User: The target is TusB, a sulfurtransferase complex subunit from Marinagarivorans algicola: MTLHIVSQNNPFVLKNCLAVAGPNDALVFINDGVYALATHAALVKRPLTYALAHDITTRGLTLNHLIEPLSYSQFVALSCQYNPVQSWY

The starting binder is a nanobody: QVQLVESGGGLVQAGGSLRLSCAASGAISSLSYMTWFRQAPGKEREFVAAVLLEDGYKTYLPSVKGRFTISRDNAKNTVYLQMSSLKPEDTAVYYCGGGDGVNLRRADRYDYWGQGTQVTVSS

Where does it sit?

Expert: Its CDRs lie against target residues from about Y50 to L78, which span strands, loops and helices. Numbering is sequential along each chain, with no antibody scheme. Every structure and binding effect here is computed, not measured.

User: Taking the best design so far as the incumbent, evaluate how the binder substitution L52F compares with it.

Expert: It probably matches the incumbent. L52, in CDR2, rests on the target's P69 and L70, and the larger ring also reaches A53 and S71. Binder D55 and D100 gain contacts while S32 and E54 lose some, so the changes may cancel. Leucine stays.

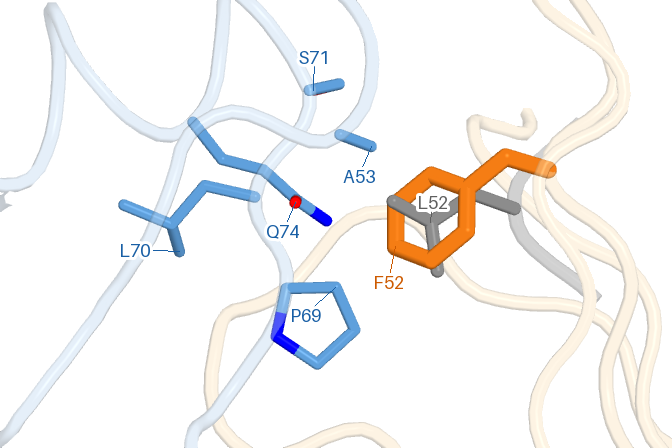
L52F beside target A53, P69, L70 and S71, with the old side chain gray, the new one orange and target residues blue. These views use one predicted model apiece and draw its polar contacts as dashes; some don't hold up in repeat predictions, and the text doesn't count them.

User: Might the L104Q mutant be expected to bind more poorly?

Expert: No, it is predicted to bind better, and it becomes the incumbent. This CDR3 leucine lies against target E68 and P69, with a backbone hydrogen bond to E68. Glutamine keeps the E68 contacts and trades packing on P69 for a hydrogen bond to its backbone. An amide plausibly suits this polar edge better than a hydrocarbon.

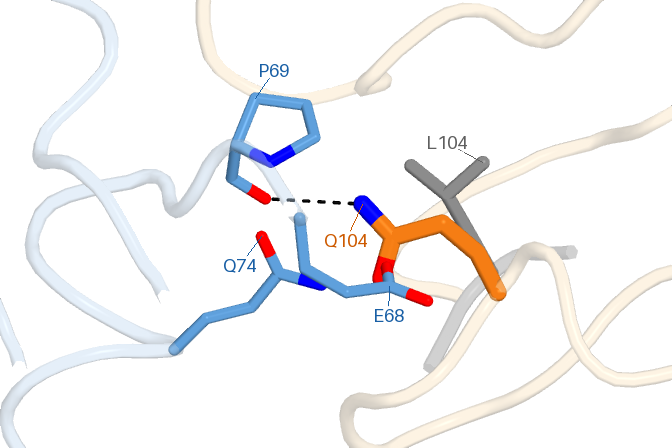
L104Q with target E68, P69 and Q74.

User: Would Y33Q+L52Q disrupt binding?

Expert: No, predicted binding looks undisturbed, and the incumbent stands. Position 33, in CDR1, only grazes target Q74 either way. Q52 still covers target P69 and L70, adding hydrogen bonds to Q74 and the P69 backbone. Binder R105 gains a salt bridge to target E68, but Q104 loses its bond to P69 and Y57 leaves I56, perhaps offsetting the gains.

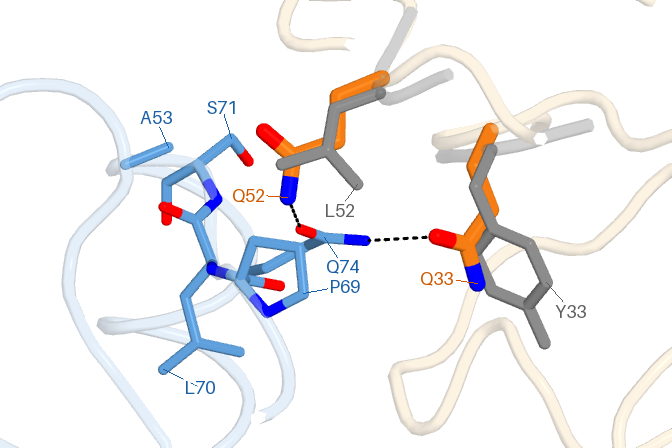
Y33Q+L52Q with target P69, L70, S71 and Q74.

User: Is the R106L mutant predicted to be a stronger binder?

Expert: No, it is predicted to be far weaker, with no reliable bound arrangement. R106, in CDR3, has no lasting contact with the target, so contacts don't explain this. It may support the loop's shape, and it stays.

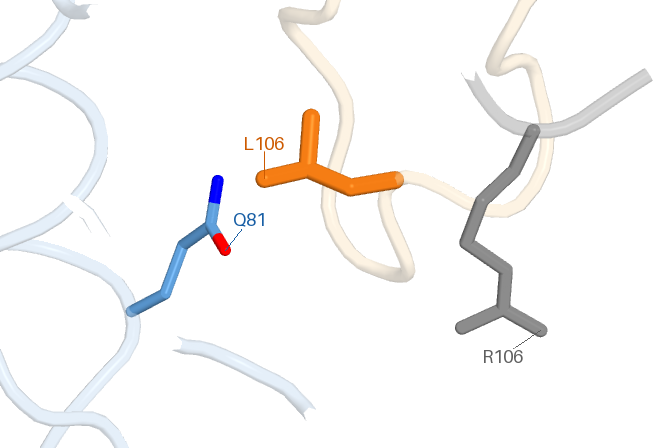
R106L, laid onto the earlier design's pose, with target Q81.

User: Relative to the incumbent, would L52G be expected to raise or lower binding?

Expert: It is predicted to lower it greatly, and the mutant finds no convincing placement. Glycine removes the side chain covering target P69 and L70, which probably leaves a gap and loosens CDR2.

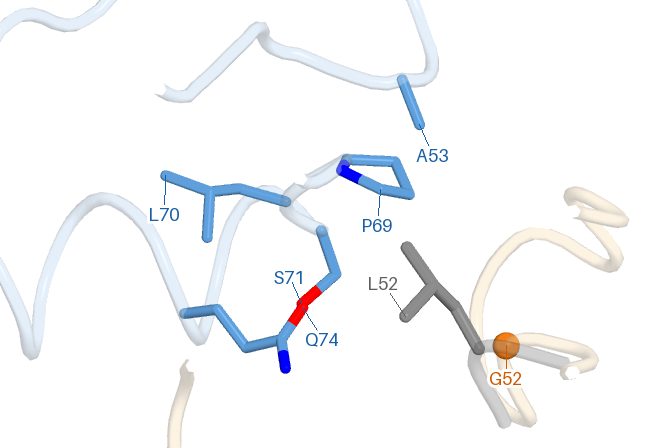
L52G with target A53, P69, L70 and S71.

User: How does Q104S+R105L compare with the incumbent?

Expert: It probably falls far short, and the modelled complex is uncertain. Binder Q104 engages target E68 and P69, while R105 lies against H65 and E68 and hydrogen-bonds to the backbone of H65 and I67. Serine has less reach and leucine's side chain cannot donate hydrogen bonds, so either substitution could be responsible.

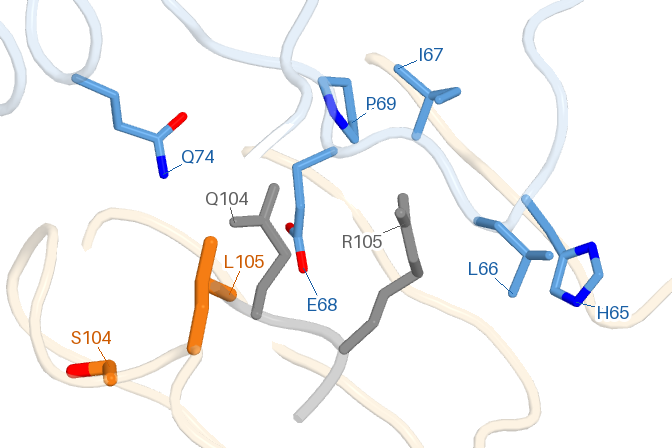
Q104S+R105L, laid onto the earlier design's pose, with target H65 through P69.

User: Might V102F be expected to bind more poorly?

Expert: No, it is expected to bind far better, making it the new incumbent. V102, in CDR3, touches target Y50, L70 and Q74. Phenylalanine keeps these and extends to A77, L78 and Q81, probably burying more of this largely hydrophobic patch. Binder Q104 meanwhile returns from hydrogen bonding to packing against target P69.

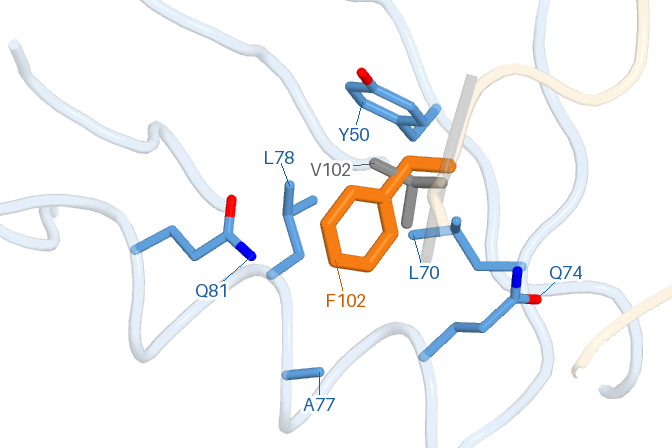
V102F with target Y50, L70, Q74, A77, L78 and Q81.

User: Would S32D+D111K disrupt binding?

Expert: No, the pair is predicted to enhance it, and both are carried forward. In CDR1, D32 leans on target Q74 as serine does, while position 111, in CDR3, stays clear of the target. Binder N103 gains a backbone hydrogen bond to target E68, and F102 loses Q81. The altered charges may shift the loops, but neither substitution can be credited alone.

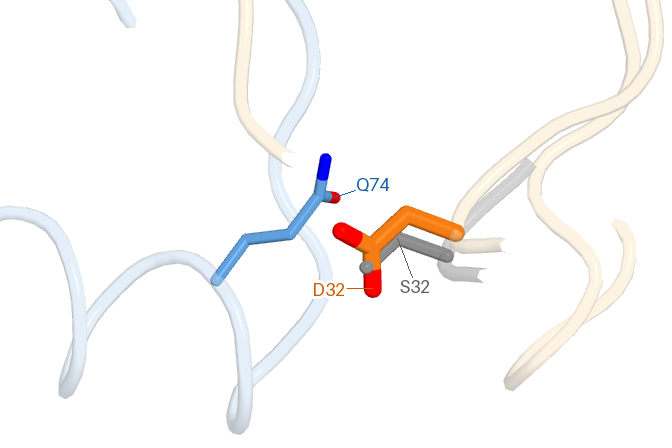
S32D with target Q74.

User: Is G101A+Q104F predicted to be a stronger binder?

Expert: No, it is expected to be much weaker, with no dependable docking. In CDR3, G101 makes a backbone hydrogen bond to target Q74, and Q104 sits on E68 and P69. Alanine may restrict a backbone shape that glycine allows, or phenylalanine may crowd the acidic E68. The pair leaves this unresolved.

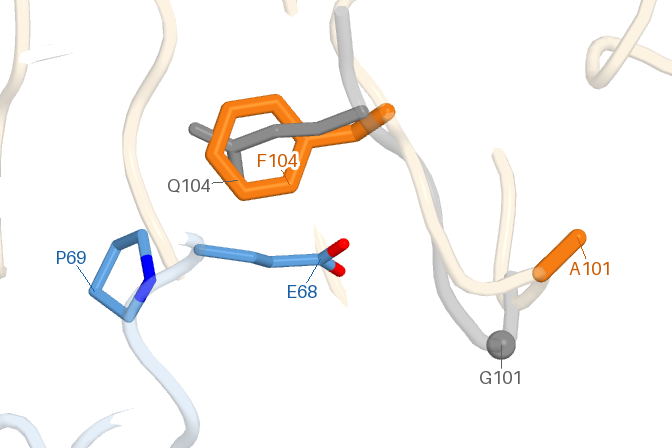
G101A+Q104F with target E68 and P69.

User: Would E54Y be expected to raise or lower binding?

Expert: Most likely lower it, by a wide margin. E54, in CDR2, lies against target S71 and hydrogen-bonds to S71 and S73. Tyrosine keeps no lasting contact. A carboxylate is a good acceptor for serines, and the bulky ring apparently cannot take its place.

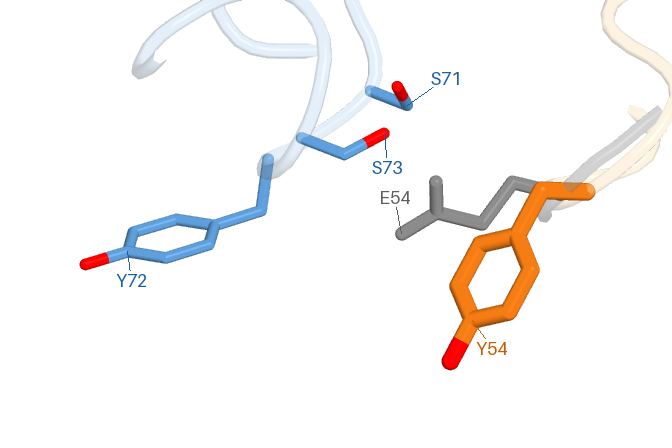
E54Y with target S71, Y72 and S73.

User: Evaluate L52K against the incumbent.

Expert: It probably underperforms badly, and no trustworthy complex emerges. Leucine now covers target P69, L70 and S71. Lysine would put a charge on that mostly nonpolar surface, likely at the cost of stripping away its water.

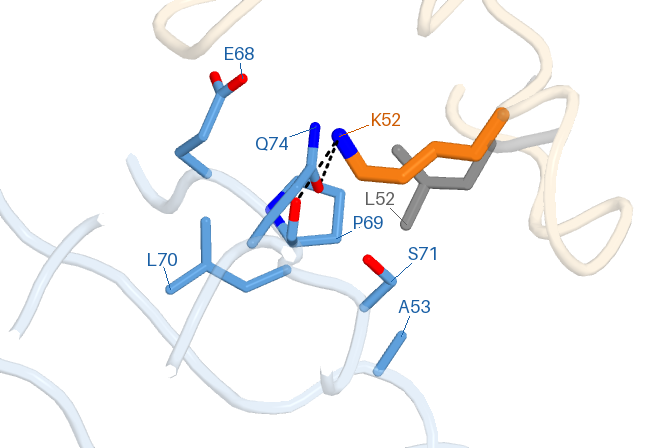
L52K with target E68, P69, L70 and S71.

User: Might F102V+N103G be expected to bind more poorly?

Expert: No, it is predicted to bind better, and it takes over as incumbent. Back to valine, binder position 102 touches only target Y50, giving up L70, Q74, A77 and L78. G103 keeps the backbone hydrogen bond to target E68, while binder Y57 loses L63 and Q104 loses P69. Such losses don't explain an improvement. Glycine might let CDR3 settle with less strain, but its effect is not isolated.

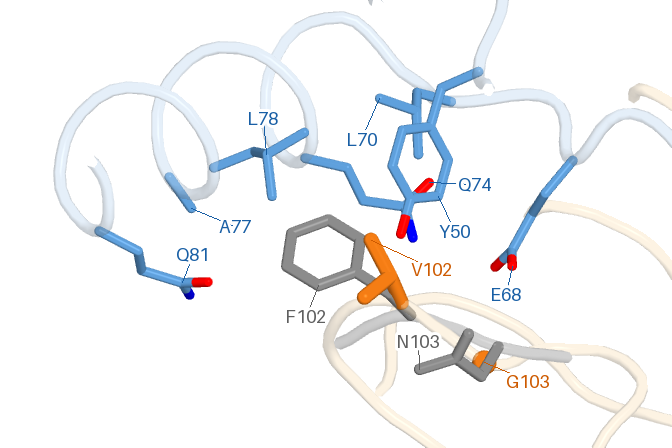
F102V+N103G with target Y50, E68, L70, Q74 and L78.

User: Would S29F disrupt binding?

Expert: No, modelled binding is about the same. Neither side chain at this CDR1 position holds a contact with the target, so the ring seems to have nothing to offer. Serine stays.

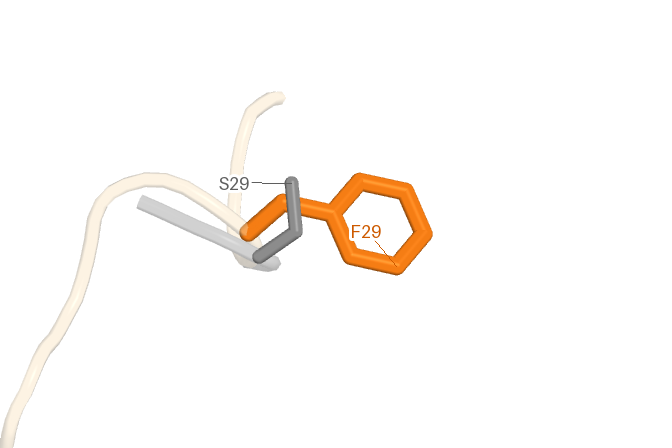
S29F, with no target residue near enough to draw.

User: Is L52D expected to be a stronger binder?

Expert: No, it is predicted to be far weaker and has no credible bound position. Aspartate is short and charged, a poor cover for target P69, L70 and S71. With glycine and lysine also faring badly, and phenylalanine and glutamine tolerated, binder position 52 seems to need an uncharged side chain of some bulk.

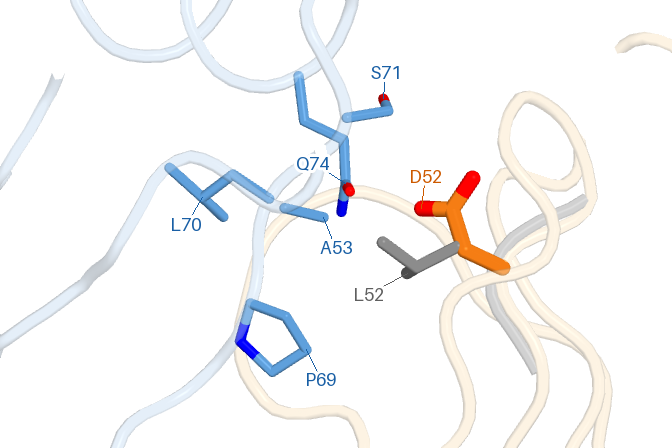
L52D, laid onto the earlier design's pose, with target P69, L70 and S71.

User: Relative to the incumbent, would D55Y+G103R be predicted to raise or lower binding?

Expert: The pair is expected to lower it sharply. D55, in CDR2, only brushes the target, whereas tyrosine settles against A53, H54 and S71. R103 keeps the backbone bond to target E68 and reaches L48. Binder Y57 regains target L63, though T59 loses H65. The mostly added contacts don't account for the drop, and either bulky residue might strain its loop.

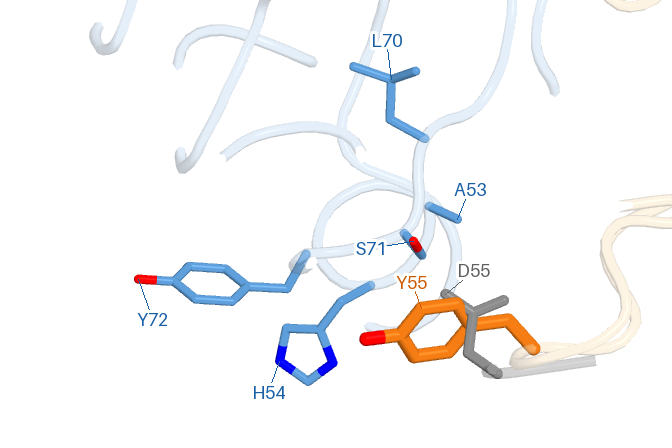
D55Y with target A53, H54, L70 and S71.

User: How does R105H+K111D measure up to the incumbent?

Expert: It probably underperforms it. Binder R105 hydrogen-bonds to the backbone of target H65 and L66 and lies along L66. The shorter histidine keeps only the H65 bond, although binder Q104 regains P69. Lost reach is a plausible cause, but the charge reversal at 111, still out of contact, may contribute.

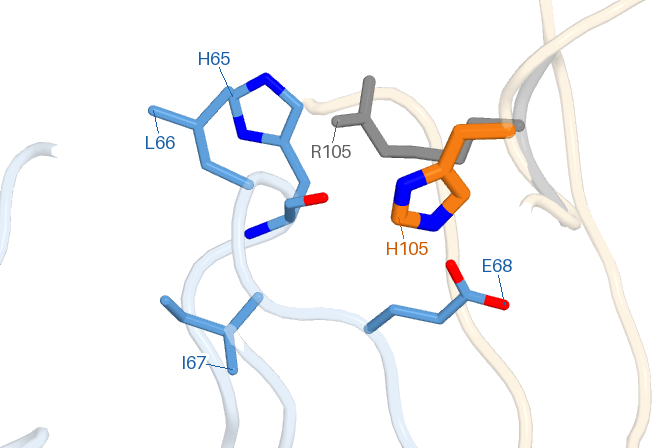
R105H with target H65, L66, I67 and E68.

User: Might Y33G+V102F be expected to bind more poorly?

Expert: Yes, far poorer binding is expected, with no settled complex. Binder Y33 only skims target E68 and Q74, and V102 touches Y50. Since F102 is a large predicted gain in an earlier design, suspicion falls on losing a tyrosine that may brace the loops. However, F102 could also fit differently next to G103.

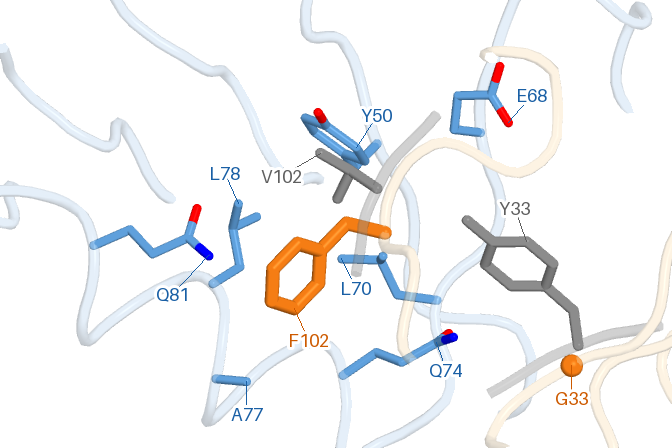
Y33G+V102F with target Y50, E68, L70, Q74 and L78.

User: Would I28T+R109K disrupt binding?

Expert: No, binding looks unchanged in the prediction, so the incumbent stands. Position 28 in CDR1 and position 109 in CDR3 have no lasting target contact before or after. Binder Y57 picks up target L63, without evident benefit.

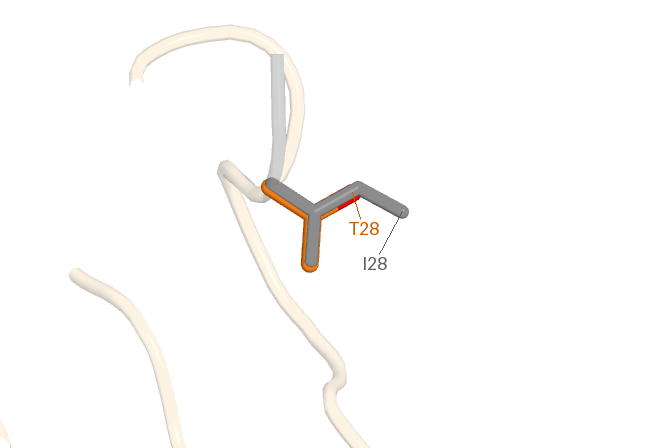
I28T, with no target residue near enough to draw.

User: Which design is best overall?

Expert: The one carrying S32D+N103G+L104Q+D111K, with position 102 back at valine. It is predicted to bind far better than the starting nanobody, and its interface is modelled with confidence.

Its sequence is: QVQLVESGGGLVQAGGSLRLSCAASGAISSLDYMTWFRQAPGKEREFVAAVLLEDGYKTYLPSVKGRFTISRDNAKNTVYLQMSSLKPEDTAVYYCGGGDGVGQRRADRYKYWGQGTQVTVSS

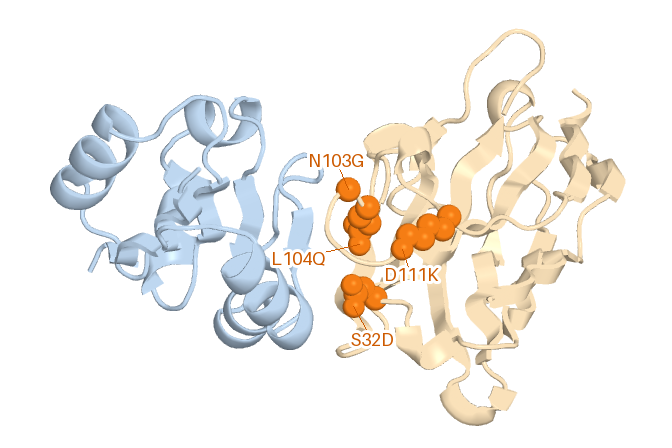
The whole final complex, with the target pale blue, the binder pale orange and side chains that differ from the start as orange spheres.

User: What does this target want from a binder?

Expert: The predictions favor a binder that covers the target's P69 and L70 and hydrogen-bonds on either side. In CDR2, that means an uncharged, fairly bulky residue at 52 and glutamate at 54 for target S71 and S73. Binder Y57, never varied, rests on target A53, I56 and P69, while T59 and framework P62 meet H65.

In CDR3, they favor G101 and G103, whose backbones bond to target Q74 and E68, glutamine at 104 against E68, and a long donor like R105 for the backbone of H65 and L66. Position 102 suits a hydrophobic residue facing target Y50: phenylalanine does well beside N103, and valine does better still when paired with G103. D32 and K111 are favored as a pair.

They disfavor glycine or charge at 52, tyrosine at 54 and leucine at 106. Pairs that enlarge 101 and 104, enlarge 55 and 103, shorten R105 or replace Y33 with glycine also fare poorly, though no single member can be blamed. Extra contacts alone do not assure better predicted binding, and a residue that makes none may still be needed.